The target is the bacterial protein YdfA.

Target sequence: MDEERVFSLSYEQLTRFAERRIRECNLDSQGAIYLCESAKAGAVLIFWHELAINGYASMNAIKRQELIDADFQRLRKLIWPEDDR

Starting nanobody, numbered sequentially along the chain: QVQLQESGGGLVQAGGSLRLSCAASGRFSGNYNMGWYRQAPGKERELVATILSNGITLYADSVRGRFTIARDNAKNTVYLQMNSLNPEDTAVYYCNAFYLDSVTVRLLHYWGQGTQVTVSS

Predicted starting complex, target first:
Amino acid sequence: MDEERVFSLSYEQLTRFAERRIRECNLDSQGAIYLCESAKAGAVLIFWHELAINGYASMNAIKRQELIDADFQRLRKLIWPEDDR
Amino acid sequence: QVQLQESGGGLVQAGGSLRLSCAASGRFSGNYNMGWYRQAPGKERELVATILSNGITLYADSVRGRFTIARDNAKNTVYLQMNSLNPEDTAVYYCNAFYLDSVTVRLLHYWGQGTQVTVSS
Repeated sequence: MDEERVFSLSYEQLTRFAERRIRECNLDSQGAIYLCESAKAGAVLIFWHELAINGYASMNAIKRQELIDADFQRLRKLIWPEDDR
Repeated sequence: QVQLQESGGGLVQAGGSLRLSCAASGRFSGNYNMGWYRQAPGKERELVATILSNGITLYADSVRGRFTIARDNAKNTVYLQMNSLNPEDTAVYYCNAFYLDSVTVRLLHYWGQGTQVTVSS
């Protein structure tokens, strides 16, 4: 049967990497540049969420979903600060 | 919109079993994750079990080995089989569904109204 290679990052490392990439986007731009940069940041957030959800598929589930939800909202606010949701 | 309806709660003696059901209706597409939370009197709501859209299951330590979450995609229903119940499992149990809307990049959560589970000694 096939073997899967394993690598690891802590949840905190993964989250810091996503935040850094989001903050590197030119979100103070305007018009078409802003739309491209915010879409790029949004894609980072989507990918981070997929990894975070699947990375916590083991035994340590208590309060981790709440943590992931809170970090998602915090990171989303870096991209769309006027959006209260 | 997704609407969630719980059923299967009730009174059971310690050591007994119950099976909760949560039927989802409305728009039900994409990568819904589903789960169960519970809230005992005077306590905060806590996660009990989650089944992710890819089938991975997560359990709180307090229920691992006793509770099993399962999904029937044909019926859009998630189940919580609760075995070896004890009085500390007494709570209102809430069904939850959530997914990330990739167009708006928003986490969407839907909740049922809850079903009471009471475990007597």

All structures and effects on binding described here come from computation, and none has been measured.

## L58M+V105M+R106N

The predicted effect of L58M+V105M+R106N on binding is neutral, so the starting design remains the incumbent. In CDR2, M58 keeps the target's A57 and trades Y56 for R64. In CDR3, M105 adds the target's G42 to valine's contacts with L45, I46 and W80. N106 gives up a salt bridge to the target's D83, but hydrogen-bonds to R76 and removes a positive charge from beside R76 and R85. Gains and losses may cancel.

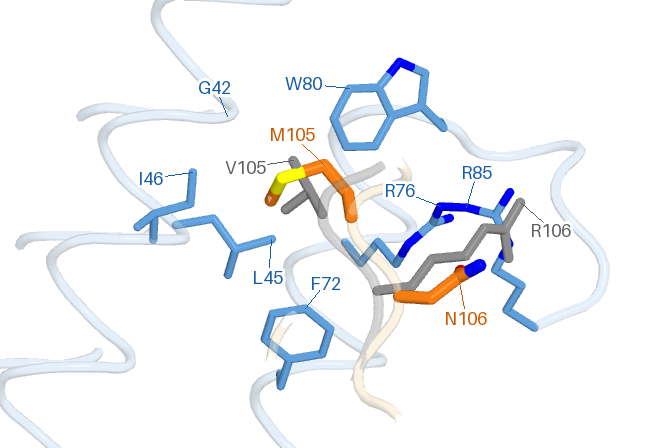
V105M and R106N near the target's L45, I46, R76, W80 and R85, with old side chains gray, new ones orange and target residues blue. Here and below, any dashes link polar atoms that lie close in one sampled model; a bond that most other predictions lack is treated as absent in the text.

## N54S

The thing to know about N54S is that it strengthens the predicted interaction, and it becomes the incumbent. The smaller CDR2 serine preserves the hydrogen bond to the target's N54, against which the binder's I56 now packs. Elsewhere, the binder's L52 and F98 lose the target's I53, and H109 loses its hydrogen bond to the target's D69. These contacts do not readily explain the gain.

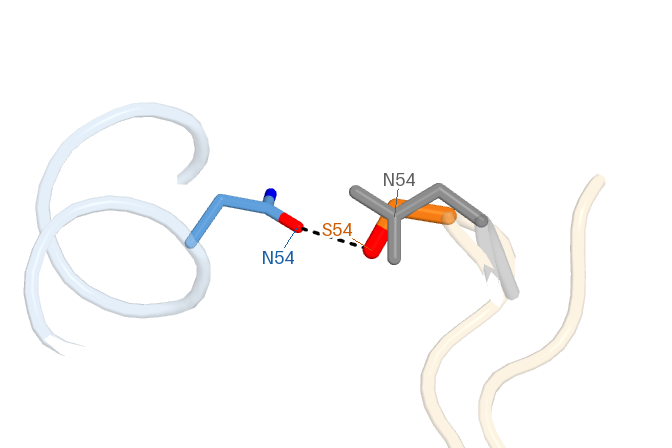
N54S beside the target's N54.

## L58F

The L58F variant is expected to bind about equally, and the incumbent stands. Phenylalanine keeps leucine's contact with the target's A57 and also reaches R64, but the extra hydrophobic surface seems to count for little in this part of CDR2.

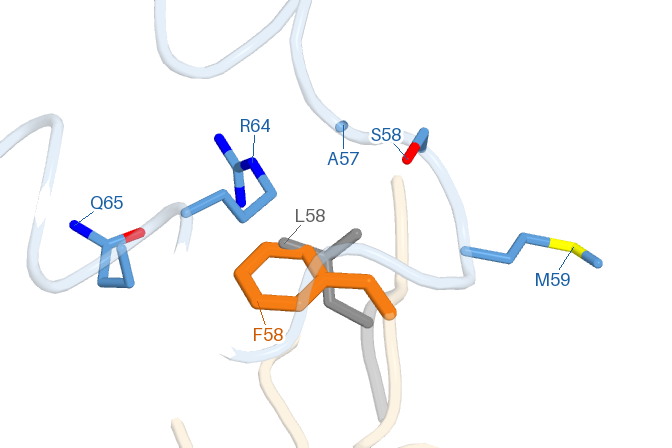
L58F with the target's A57, M59 and R64.

## L58N+L100I+H109K

The computed effect of L58N+L100I+H109K is positive, and all three mutations are carried forward. N58 leaves the target's A57 and only grazes R64. In CDR3, I100 holds the target's H49 and F72 but releases I46, while K109 turns histidine's faint contact with the target's D69 into a salt bridge. The binder's L52 also regains the target's I53. A long, positive side chain suits an aspartate, making the bridge a plausible contributor, although no mutation is isolated here.

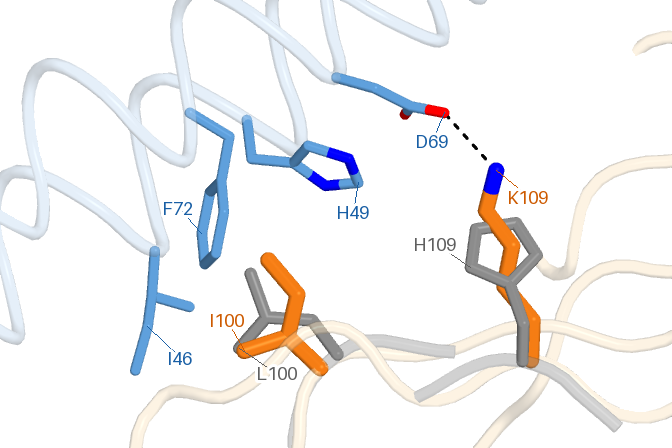
L100I and H109K with the target's I46, H49, D69 and F72.

## S54N+I56S+I100W

S54N+I56S+I100W greatly weakens the modelled interaction and is discarded. No reliable pose emerges, so the new contacts are unknown. The variant reverses the earlier gain at position 54, shortens the CDR2 side chain that lay against the target's N54, and puts a bulky indole where isoleucine met the target's H49 and F72. Lost packing or crowding could each contribute.

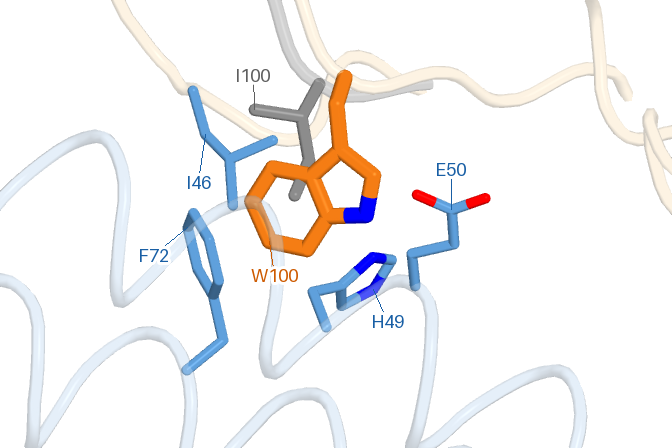
I100W, laid onto the incumbent's pose, near the target's I46, H49, E50 and F72.

## Y32F

The Y32F variant is predicted to bind about as well as the incumbent, which is retained. Neither residue at this CDR1 position makes a persistent contact with the target, so removing the hydroxyl presumably takes nothing from the interface.

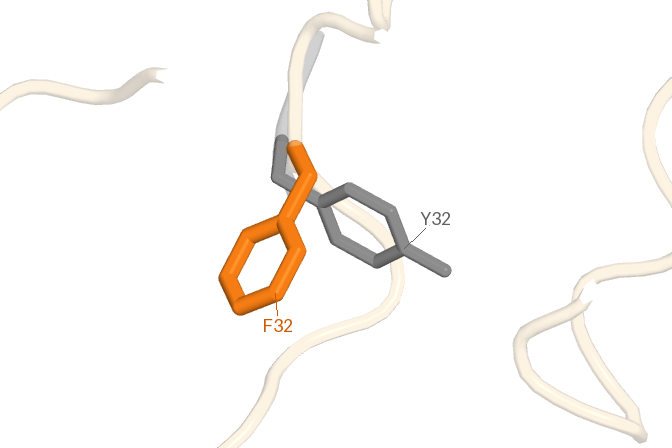
Y32F, with no target residue near enough to draw.

## L107Y

The predicted effect of L107Y is negative, and leucine stays. This CDR3 leucine lies against the target's D69 and F72. Tyrosine keeps both and adds H49, while the binder's N58 gains a hydrogen bond to the target's R64. The added contacts do not account for the decline, but a rigid ring may fit poorly against this face of the helix.

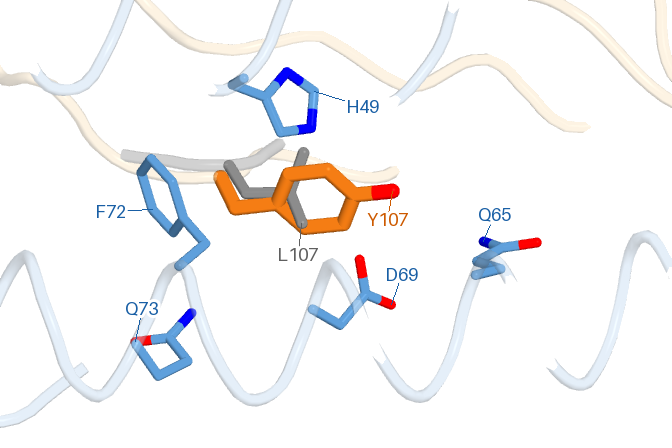
L107Y among the target's H49, Q65, D69 and F72.

## L52T

L52T strengthens the computed interaction and joins the incumbent. Threonine preserves leucine's packing against the target's I53 and N54, and adds a hydrogen bond to N54. Its mixed character probably suits this CDR2 position, offering a methyl group to a nonpolar neighbor and a hydroxyl to an amide.

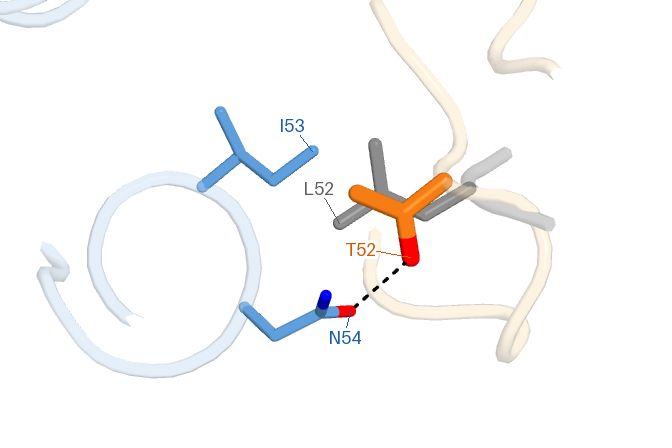
L52T against the target's I53 and N54.

## L107F

The L107F variant is expected to bind worse and is set aside. Phenylalanine retains leucine's contact with the target's F72 and presses on D69, while the binder's K109 loses its salt bridge to that aspartate. Since tyrosine also fares worse, with no such loss, the ring itself is the likelier shared problem.

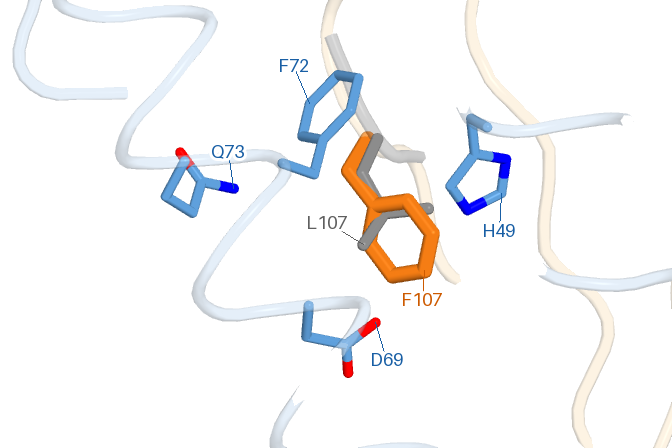
L107F near the target's H49, D69, F72 and Q73.

## T52V+V105Q+R106D

The modelled effect of T52V+V105Q+R106D is strongly negative, leaving the incumbent in place. V52 lacks threonine's hydroxyl and loses both the hydrogen bond and the packing with the target's N54. Q105 brings a polar amide into a hydrophobic patch, keeping the target's I46 and W80 but losing L45 and F72. D106 forms a salt bridge with the target's R76 in place of arginine's bridge to D83. That charge pairing does not rescue the variant, though its own effect cannot be separated.

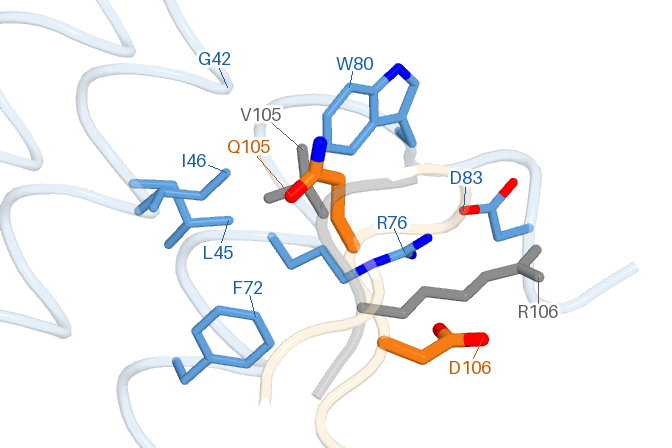
V105Q and R106D with the target's L45, I46, F72, R76, W80 and D83.

## I56L+S102T+L107Y

I56L+S102T+L107Y sharply weakens the predicted interaction and is not kept. L56 rests on the target's N54 as isoleucine does, and T102 in CDR3 firms up a marginal contact with the target's I46. Y107 packs against the target's D69 and F72 and hydrogen-bonds to Q65 and D69. Nothing in these contacts explains so large a drop. L107Y is unfavorable alone in an earlier incumbent, so it may bear part of the cost.

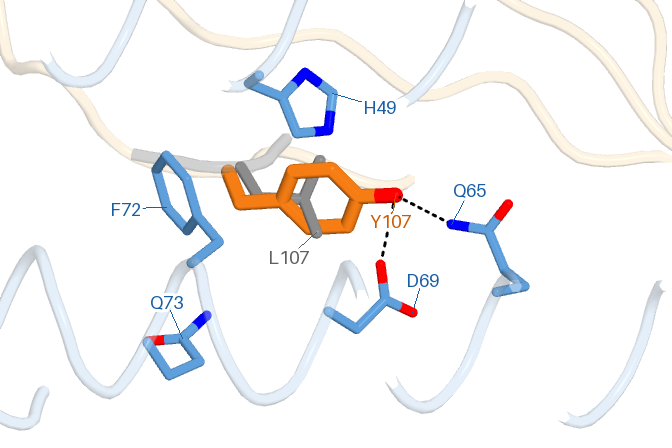
L107Y beside the target's H49, Q65, D69 and F72.

## L107M

The L107M variant is computed to bind about equally, so leucine remains. Methionine keeps the target's F72 and extends to H49 and D69. Elsewhere, the binder's F98 regains the target's I53, and framework L47 loses the target's A61. Methionine reaches the same residues as tyrosine alone does, without the penalty, which suggests that a flexible chain is easier to accommodate than a ring.

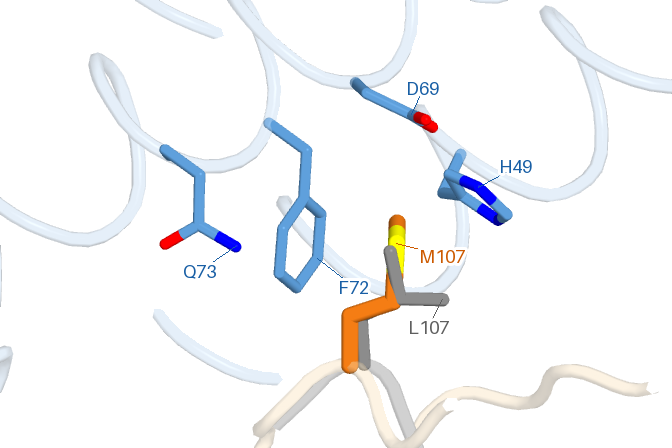
L107M with the target's H49, D69, F72 and Q73.

## V105W

The predicted effect of V105W is severely negative, and valine is retained. Tryptophan keeps the backbone hydrogen bond to the target's R76 and the packing on I46 and W80, but exchanges L45 and F72 for G42. The binder's I100 picks up the target's I46, while R106 parts from the target's R85. The indole is probably too large to settle where valine sits, so hydrophobicity alone appears insufficient.

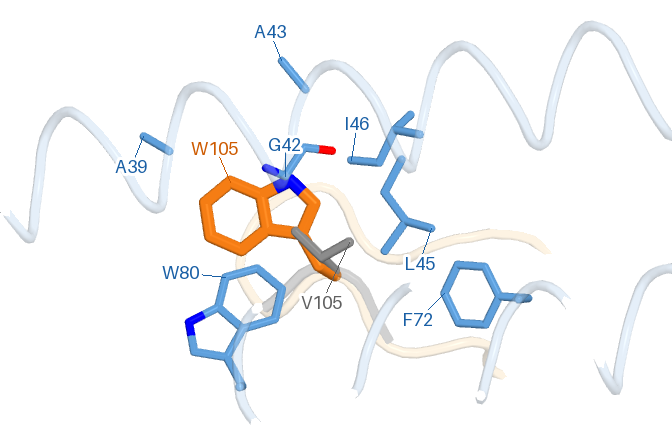
V105W among the target's G42, L45, I46, F72 and W80.

## N58S

N58S leaves the modelled interaction essentially unchanged and is not adopted. Serine trades asparagine's packing on the target's R64 for contact with A61 and a hydrogen bond to the backbone of M59. The binder's D61 also packs against and hydrogen-bonds to the target's N60. Position 58 appears to accept quite different side chains, each finding its own partners around this target loop.

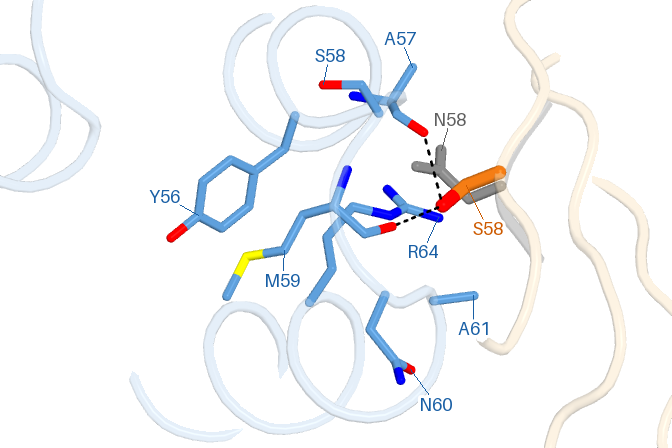
N58S near the target's M59, N60, A61 and R64.

## T104S

The T104S variant is expected to bind about equally, and the incumbent stands. This CDR3 residue hydrogen-bonds to the target's R76 through its backbone. Serine does the same, which probably explains why threonine's methyl group is dispensable.

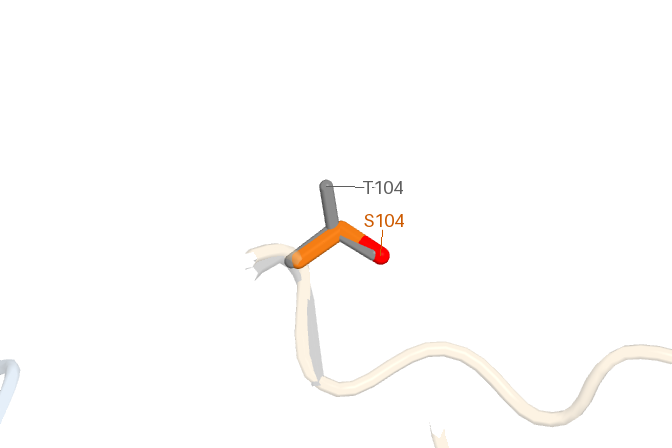
T104S, for which no target residue is close enough to be shown.

## F98Y

The computed effect of F98Y is negative, so phenylalanine stays. In the incumbent, this CDR3 ring only brushes the target's H49 and Q65, and tyrosine adds an equally faint contact with I53. The binder's R106 meanwhile loses its packing on the target's R85, along with their like-charge proximity. The hydroxyl gains no hydrogen bond to the target, but the contacts give no clear cause for the decline.

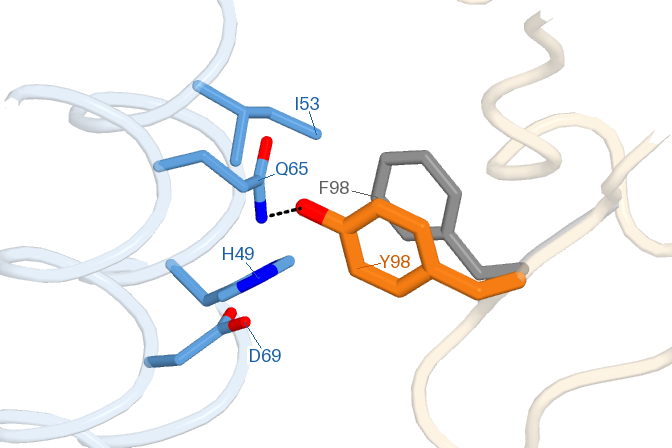
F98Y near the target's H49, I53, Q65 and D69.

## I56K+I100L+V105I

I56K+I100L+V105I greatly weakens the predicted interaction and is dropped. K56 still packs on the target's N54 and adds a hydrogen bond to the backbone of Y56. L100 keeps the target's F72 but trades H49 for I46. I105 gains the target's G42 and loses F72, retaining valine's other contacts. The two conservative CDR3 changes may together disturb a shared hydrophobic patch, although the new CDR2 charge could also be responsible.

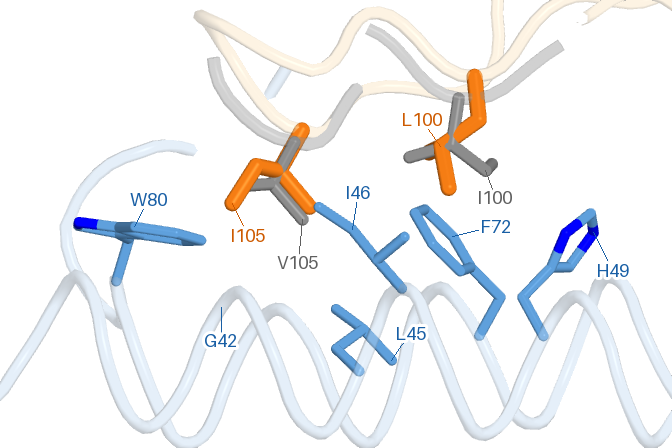
V105I and I100L with the target's G42, L45, I46, H49, F72 and W80.

## Y59F

The Y59F variant is predicted to bind about equally, and the incumbent is unchanged. The CDR2 tyrosine only skims the target's M59 and A61, and phenylalanine keeps just the light touch on A61. The hydroxyl seems to matter little at this margin of the interface.

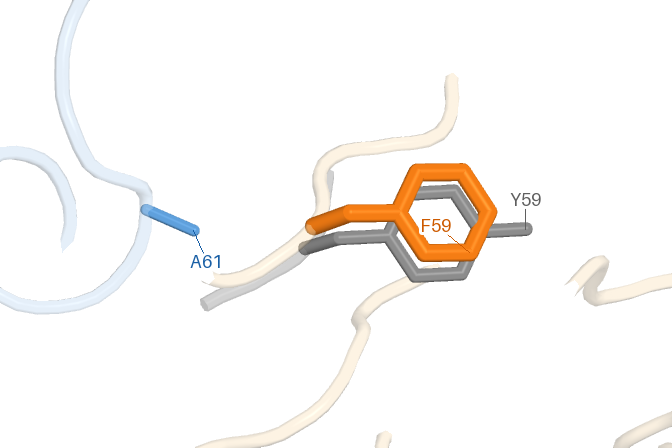
Y59F beside the target's A61.

## The resulting design

The best design carries L52T+N54S+L58N+L100I+H109K. It is predicted to bind far better than the starting nanobody, with moderate confidence in the modelled interface.

Final sequence: QVQLQESGGGLVQAGGSLRLSCAASGRFSGNYNMGWYRQAPGKERELVATITSSGITNYADSVRGRFTIARDNAKNTVYLQMNSLNPEDTAVYYCNAFYIDSVTVRLLKYWGQGTQVTVSS

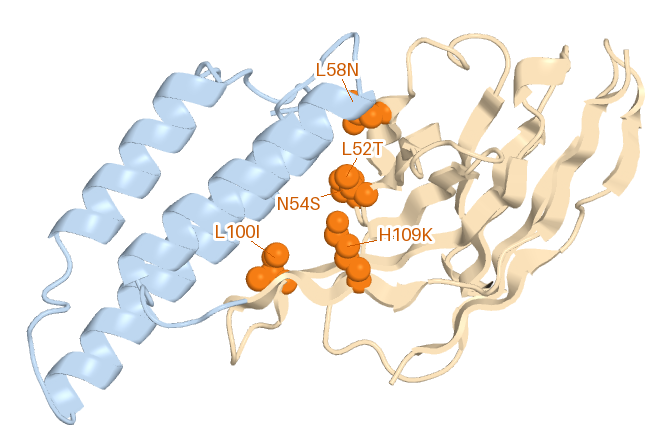
The final complex, with the target pale blue, the binder pale orange and side chains that differ from the start as orange spheres.

## What the target asks of a binder

The predictions favor compact aliphatic side chains in CDR3 against the target's helices. The binder's V105 meets the target's L45, I46, F72 and W80, while I100 covers H49 and F72, and L107 also rests on F72. Methionine is tolerated at 107 and, in combination, at 105. Around this core, the backbones of 104 and 105 hydrogen-bond to the target's R76, and K109 pairs with the target's D69. R106 pairs with the target's D83, though a variant with asparagine there fares about equally.

In CDR2, the predictions favor small hydroxyl-bearing residues, T52 and S54, both hydrogen-bonded to the target's N54, with I56 packed alongside. Every variant that replaces I56 fares much worse, but each carries other mutations. Position 58 is permissive, and conservative changes at 32, 59 and 104 make little difference.

The clearest things to avoid are tryptophan at 105, an aromatic ring at 107 and tyrosine at 98. Additional contacts often bring no predicted gain, and on this target the fit of a side chain appears to matter more than its reach.